Engineer: The target is ABC-three component system middle component 6, from Enterobacteriaceae.

Target sequence: MIINSQYPNKSLYLLGGNVLAILKDNLHNRLSLDYLHDKCELRYGDISFPYFIYALDWLYIINAIDLDDNGSIFCVN

Starting antibody Fv, numbered sequentially along each chain: VH: QVHLQQSGAELLRPGTSVKMSCKASGYTYTKITIGWTKQRPGHGLEWIGDIRIGYGTTNYNEKFKGKATLTADKSSSTAYMQFSSLTSEDSAIYYCARGGDKSSSSGAYSYWGQGTSVTVSS VL: DIILTQDELSNPVTSGESVSISCRSSKSIGGPFTDLLFNWFLQRPGQSPQLLIYLASKRYSGVSDRFSGSGSGTDFTLEISRVKAEDVGVYYCQQWFIDSPTFGGGTKLEIK

Modelled complex:
């Protein structure tokens, strides 16, 4: 993973944790990409969509989230 | 319904500047991203940059840094793009576009303006 | 920068046939989520571009189910079944990697 964004590596780690927090607060524990991004922006401020997706890739690599057949995101536990 | 209305065609001389506009309507919130593209005849689409109207944050294609300036007026939901030091290579159609409703297109450019034709001639 | 290469269609397409349009990226776009940052647009003659496919494979609202997108890594494909006159135009792929989205050069669809 090449990180040449305006966000340092520690910022990406923090964004990943914020994403997980949003997922865990949802009663259904399955959110669309758009809705998850909207909720993250509402709670934590401006996040470009590509950078948000970058954080999801990281969360997927560490086996914290997965994607279902409908394209919804959920926590792996 | 979302609509993007762009400013009218421009006929300009080399060495001058131009500022074109893109007014967004049909919105109920101010956090939108407006992207700009260039299309010359016989060429494809080339991304120039984008601006987040609510935050004022800009991102530029490296090729257009120093050439293009993106600004916005939050109160009127209007984005602007200014080109400086015009040359014949700047003759093109310029489109503004925004990501759709976040729930329906994941930020992809689902709404496009009609285009602004810029012609640079002596 | 990521360069997207689209092949030309060798001949005009017969109405009712299926066509496959390819788009190849110069670098792997990333993992399973960054591969989703891939869109397809149609620009009909004299019109603005319009979104067909987003997230690599999802049809935008109002887009016919004759259109489907697929791919991952460096290879992406747009499939158009039962091609109609209204499908004539130039098809552009787009990637939206972190800093600078880029478009492919376009693939022109003509019907004989």
């Amino acid at each position: 993973m090449i990180i040449n964004s305006q966000y340092p590596n520690k910022s990406l780690y923090l964004l990943g944790g914020n994403v997980l927090a949003i997922l865990k607060d949802n009663l259904h524990n399955r959110l669309s990409l758009d809705y998850l991004h909207d909720k993250c922006e509402l709670r934590y401020g401006d996040i470009s969509f590509p950078y948000f997706i970058y954080a999801l890739d990281w969360l997927y690599i560490i086996n914290a989230i997965d994607l279902d057949d409908n394209g919804s995101i959920f926590c792996v536990n | 319904q979302v609509h993007l209305q762009q400013s009218g065609a421009e006929l300009l001389r080399p060495g001058t500047s131009v500022k074109m506009s893109c007014k967004a309507s049909g919105y109920t919130y101010t956090k939108i991203t407006i992207g700009w593209t260039k299309q010359r005849p016989g060429h494809g689409l080339e991304w120039i940059g984008d601006i987040r109207i609510g935050y004022g944050t800009t991102n530029y294609n490296e090729k257009f840094k120093g050439k293009a300036t993106l600004t916005a007026d939050k109160s009127s939901s209007t984005a602007y793009m200014q080109f400086s030091s015009l040359t014949s290579e700047d003759s093109a159609i310029y489109y503004c576009a925004r990501g759709g409703d976040k729930s329906s297109s994941s930020g992809a450019y689902s709404y496009w303006g009609q285009g602004t034709s810029v012609t640079v001639s002596s | 920068d990521i360069i997207l290469t689209q092949d030309e269609l060798s001949n005009p397409v017969t109405s009712g046939e299926s066509v496959s349009i390819s788009c190849r990226s110069s670098k792997s776009i990333g993992g399973p989520f960054t591969d989703l940052l891939f869109n397809w647009f149609l620009q009909r003659p004299g019109q603005s571009p319009q979104l067909l496919i987003y997230l690599a494979s999802k049809r935008y609202s109002g887009v016919s189910d004759r259109f489907s997108g697929s791919g991952s890594g460096t290879d992406f494909t747009l499939e158009i079944s039962r091609v109609k006159a209204e499908d004539v135009g130039v098809y552009y792929c787009q990637q939206w990697f972190i800093d600078s989205p880029t478009f492919g050069g376009g693939t022109k669809l003509e019907i004989k």

All structures and outcomes here are computed predictions, not measurements.

Engineer: Do heavy S106R and light F33S increase binding, decrease it or leave it unchanged?

Analyst: Predicted binding decreases sharply, and the variant cannot be placed reliably. Heavy S106 originally hydrogen-bonds to target D34, while light F33, in CDR-L1, nestles among target L33, L56, Y60, I65, L67 and I73. Serine probably cannot fill that hydrophobic pocket, though the bulky arginine may also hurt.

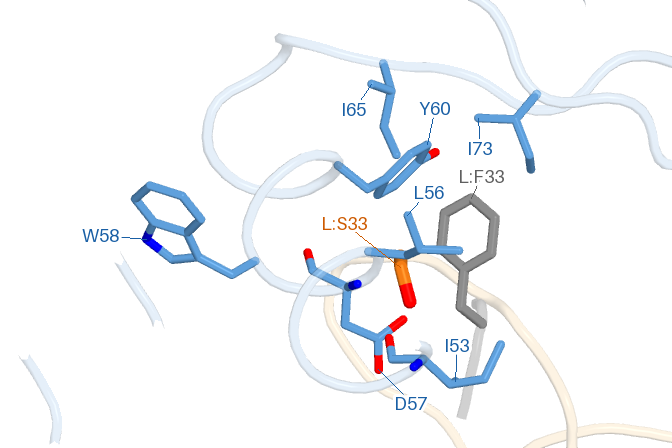
Light F33S overlaid on the earlier pose, with the old side chain gray, the new orange, and target residues including L56, Y60 and I65 blue. Throughout, dashed lines are the polar contacts of just the one model drawn; the text counts only contacts that most of the models share.

Engineer: What is expected of heavy K102R with light F97L?

Analyst: Likely comparable binding, so the starting design remains the current lead. In CDR-H3, arginine gives up lysine's salt bridge to target E41 and hydrogen bond to H37, merely grazing D38. Light I98 gains target Y51, which may compensate.

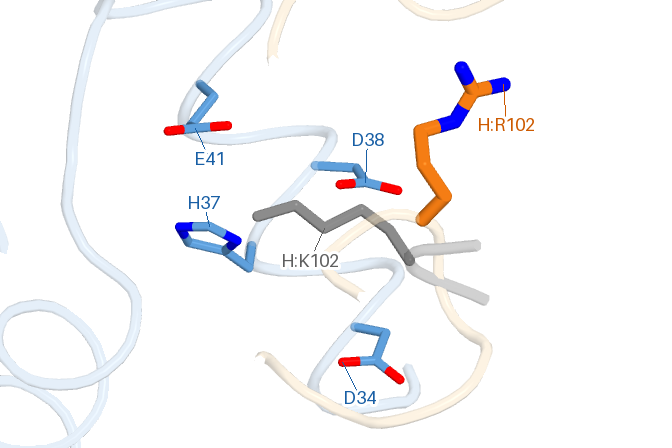
Heavy K102R near target D34, H37, D38 and E41.

Engineer: I need at least the current lead's binding. Does light L36I with light L55H clear that bar?

Analyst: No, it is predicted to fall short. Isoleucine reaches target I53 and histidine skims L33, but light F33 loses target L33 and light T34 loses its backbone hydrogen bond to D57. Disturbing CDR-L1 may outweigh the gains.

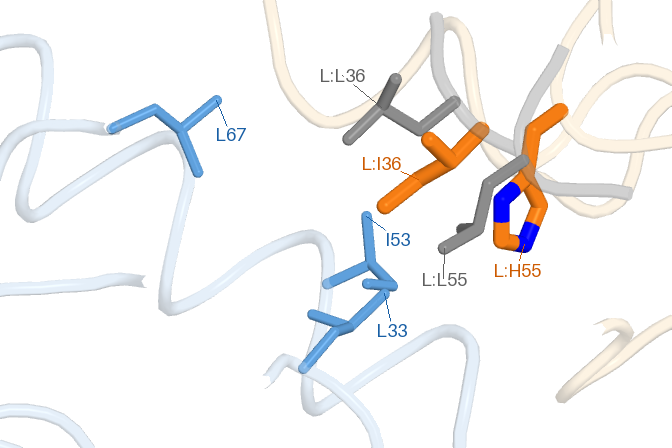
Light L36I and L55H near target L33, I53 and L67.

Engineer: How would you classify heavy S103P with light T34S?

Analyst: Predicted binding increases, making this the current lead. Heavy S103 only brushes target D34, whereas proline rests against D34, H37, D38 and F49 and may stiffen CDR-H3. Light S34 preserves threonine's hydrogen bonds to target D57. The contacts point to proline, but neither mutation is tested alone.

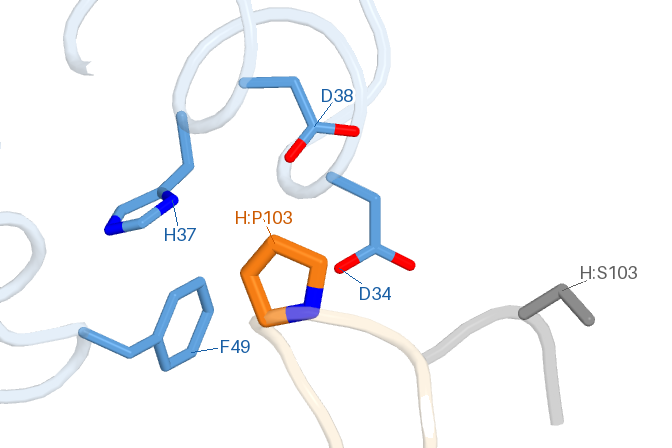
Heavy S103P by target D34, H37, D38 and F49, with the old binder overlaid on the new pose.

Engineer: What is the outlook for heavy S104M with light F97Y?

Analyst: Binding is likely impaired. Methionine keeps the backbone hydrogen bond to target D34 but lacks the hydroxyl for serine's side-chain bond. That loss may matter more than tyrosine's new contact with target Y54.

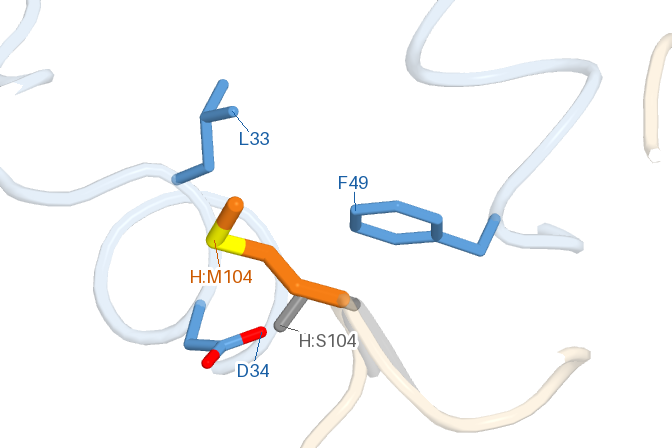
Heavy S104M near target L33, D34 and F49.

Engineer: Does light P32K with light I98L measure up?

Analyst: Yes, it matches the current lead in the prediction, without replacing it. Lysine stays against target Y60 and adds a backbone hydrogen bond to D57. Leucine keeps target Y51 and Y54 but loses P50, and heavy K31 loses its salt bridge to E41. These shifts may cancel.

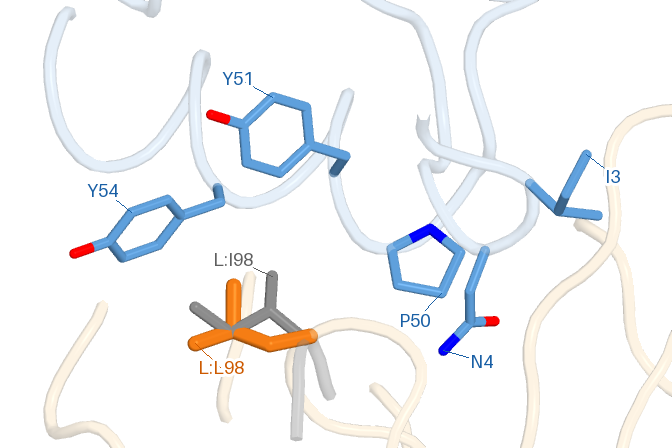
Light I98L near target P50, Y51 and Y54.

Engineer: Which way do heavy P103Y and light D99Q move binding?

Analyst: Steeply down, in the model. Tyrosine holds none of proline's contacts, and light 99 is unengaged before and after. The pose shifts, breaking salt bridges from heavy K31 to target D38 and E41, and from heavy R52 to D46. The ring may be too large for proline's niche.

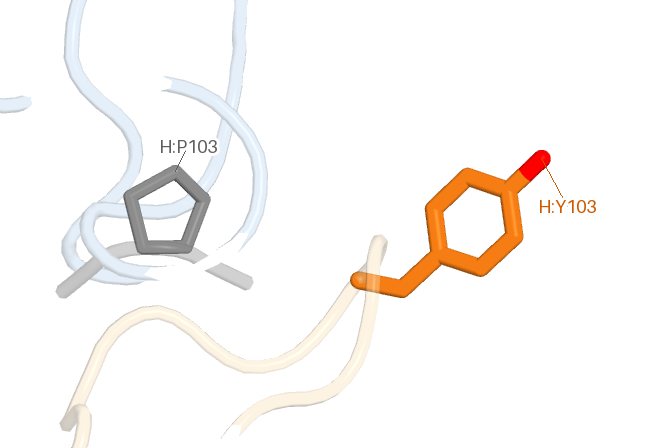
Heavy P103Y, with the old binder overlaid on the new pose and no target residue close enough to draw.

Engineer: What do you expect from light I29L with light I98L?

Analyst: Likely improved binding, and this becomes the current lead. Light 29 stays off the target, and light 98 again keeps Y51 and Y54 while losing P50. Light G31 loses its bond to target D57, but heavy N59 now hydrogen-bonds to Q6 and light D99 to S48. The benefit seems indirect, and since I98L also appears in a neutral variant, credit stays with the pair.

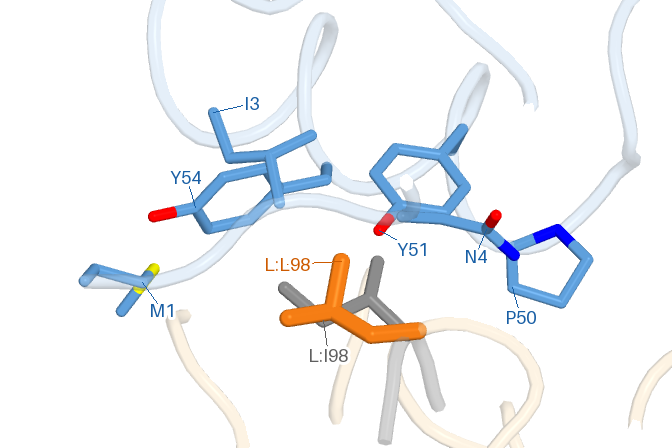
Light I98L near target N4, P50, Y51 and Y54.

Engineer: Does heavy K31R with light F97L meet that standard?

Analyst: Yes, it is predicted to tie, and the current lead stays. In CDR-H1, arginine trades the salt bridge with target E41 for glancing contact, while leucine loses phenylalanine's contact with Y54. The contacts don't explain why this costs so little.

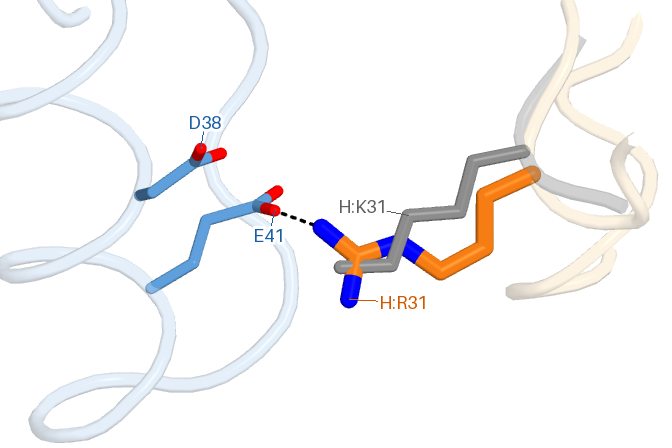
Heavy K31R near target D38 and E41.

Engineer: How do heavy Y55G and light F33V affect binding?

Analyst: Modelled binding decreases. Glycine removes tyrosine's hydrogen bond to target E41 and contact with D46. Valine still sits in the hydrophobic pocket but no longer reaches target L33, Y60, I65 or I73, suggesting that greasiness without size is insufficient.

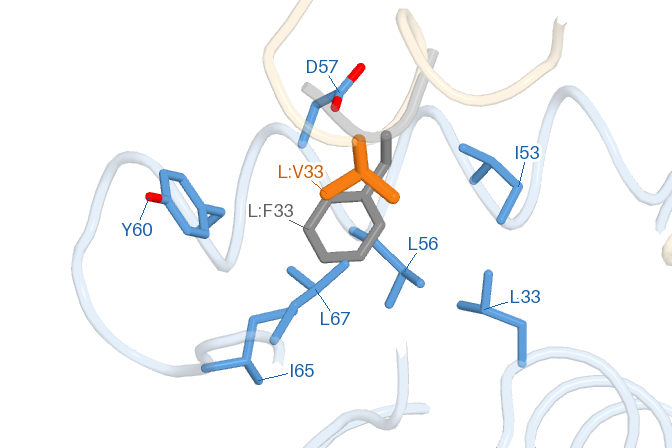
Light F33V among target L33, L56, Y60, I65 and L67.

Engineer: What is the forecast for heavy S104M with light S34Y?

Analyst: Likely impaired binding. Methionine again forfeits the side-chain bond to target D34, and tyrosine loses serine's hydrogen bonds to D57. Both aspartates seem to suit a small hydroxyl partner.

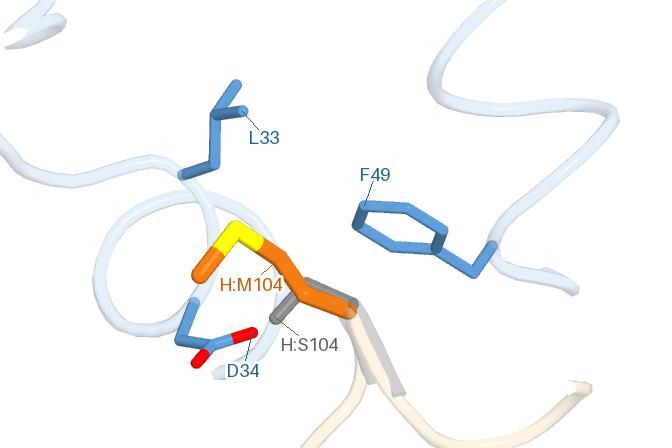
Heavy S104M beside target L33, D34 and F49.

Engineer: Is heavy K102R with light S100I at least as good as the current lead?

Analyst: Yes, predicted binding is level, so nothing is carried forward. Arginine leans on target D34 just as lysine now does, and light 100 stays clear of the target.

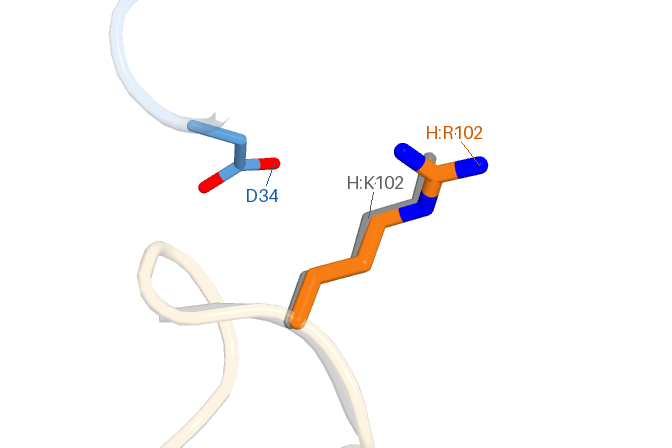
Heavy K102R against target D34.

Engineer: Is binding up, down or unchanged with heavy S104T and heavy G107N?

Analyst: About unchanged in the prediction, so the current lead stands. Threonine retains serine's hydrogen bonds to target D34, consistent with the hydroxyl mattering. Asparagine gains target P50, while light W96 loses F49.

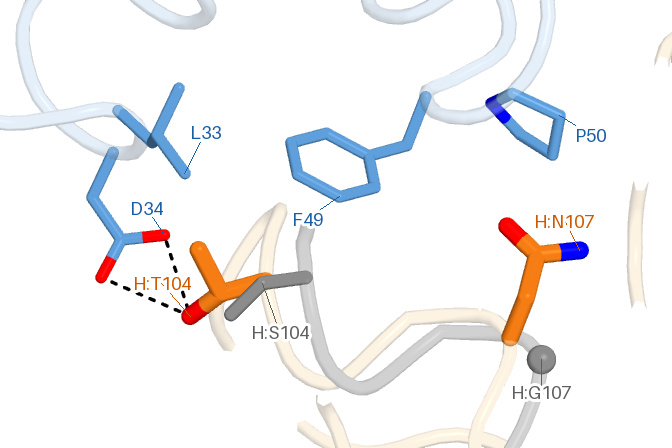
Heavy S104T and G107N near target L33, D34, F49 and P50.

Engineer: How should heavy Y55N with light G30L compare?

Analyst: Likely comparable, and it is not kept. Asparagine loses tyrosine's hold on target E41 and D46, but leucine settles against Y54, D57 and I61, where glycine only grazes D57. Either that compensates or heavy Y55 is dispensable.

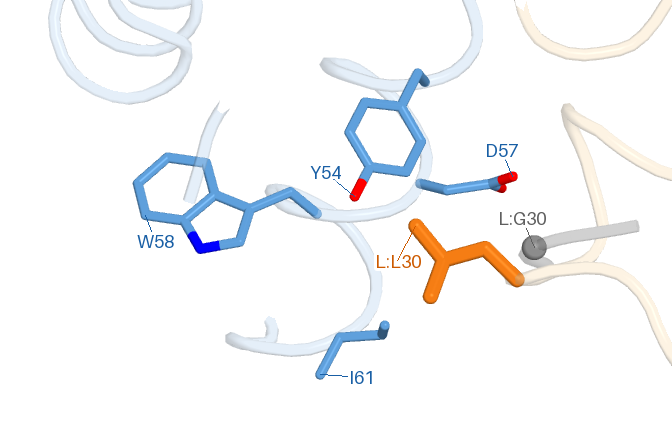
Light G30L near target Y54, D57 and I61.

Engineer: Does heavy K31V with heavy S106I reach the bar?

Analyst: No, the prediction puts it below. Uncharged valine cannot form lysine's salt bridge to target E41, and isoleucine loses serine's faint contact with F49. Since arginine is tolerated at heavy 31 without that bridge, overall charge may matter, or isoleucine may be responsible.

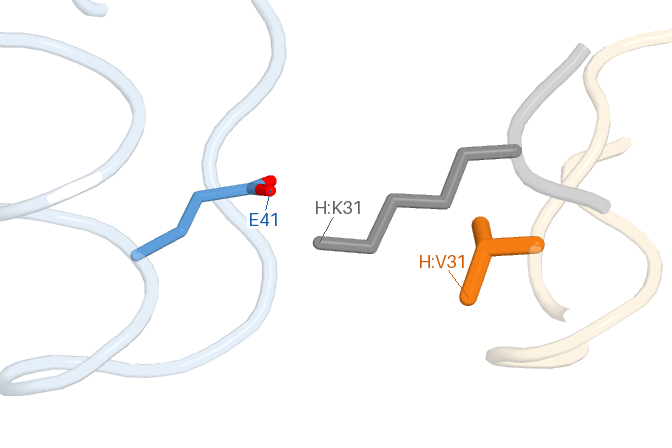
Heavy K31V near target E41.

Engineer: What is the effect of heavy R52T with light G30Y?

Analyst: A large predicted decrease, with no dependable binding pose. Heavy R52, in CDR-H2, forms salt bridges with target E41 and D46 that threonine cannot replace. Tyrosine might also crowd light 30, although leucine fits there.

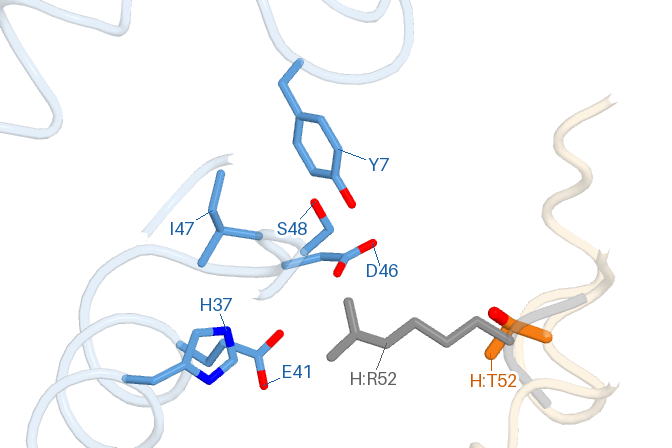
Heavy R52T overlaid on the earlier pose, near target H37, E41 and D46.

Engineer: And the expected outcome of heavy T58P with heavy S104L?

Analyst: Likely impaired binding. Leucine loses serine's hydrogen bonds to target D34, and neighboring heavy K102 and P103 also let go of that residue. Heavy 58 has no lasting target contact either way, though proline could distort CDR-H2.

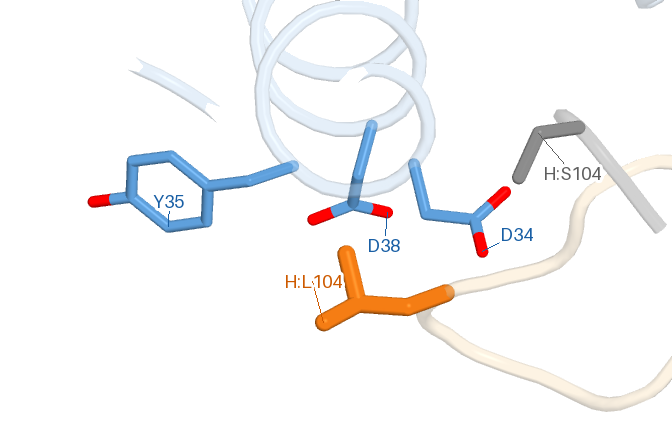
Heavy S104L near target D34, Y35 and D38, with the old binder overlaid on the new pose.

Engineer: Which design is best overall?

Analyst: The one carrying heavy S103P and light I29L, T34S and I98L. It is predicted to bind far better than the start, with moderate confidence in its interface.

Final sequence: VH: QVHLQQSGAELLRPGTSVKMSCKASGYTYTKITIGWTKQRPGHGLEWIGDIRIGYGTTNYNEKFKGKATLTADKSSSTAYMQFSSLTSEDSAIYYCARGGDKPSSSGAYSYWGQGTSVTVSS VL: DIILTQDELSNPVTSGESVSISCRSSKSLGGPFSDLLFNWFLQRPGQSPQLLIYLASKRYSGVSDRFSGSGSGTDFTLEISRVKAEDVGVYYCQQWFLDSPTFGGGTKLEIK

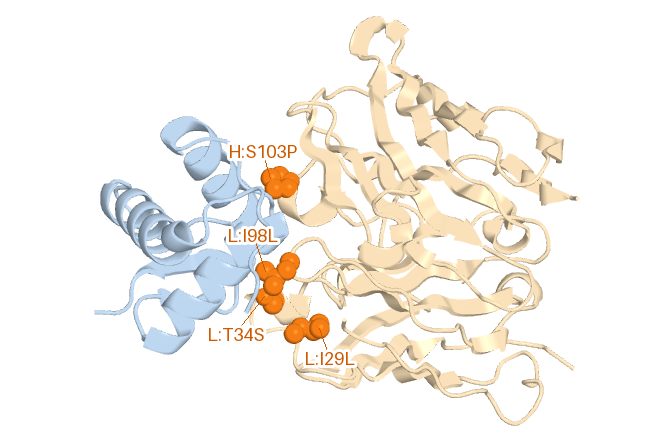
The final complex, with the target pale blue, the binder pale orange and the changed side chains as orange spheres.

Engineer: What does this target want from a binder?

Analyst: Mutations come in pairs, so individual roles are inferred. The predictions favor a large aromatic at light 33 to fill the hydrophobic pocket, with light L37, W96 and L98 covering the helix around target F49 to Y54. They favor small hydroxyl residues at light 34 and heavy 104, facing target D57 and D34, and compact proline at heavy 103. Positive charge at heavy 52, and perhaps heavy 31, suits the acidic patch of target E41 and D46.

They disfavor shrinking light F33, removing heavy R52's charge, and putting bulky side chains at heavy 103, heavy 104, heavy 106 or light 34.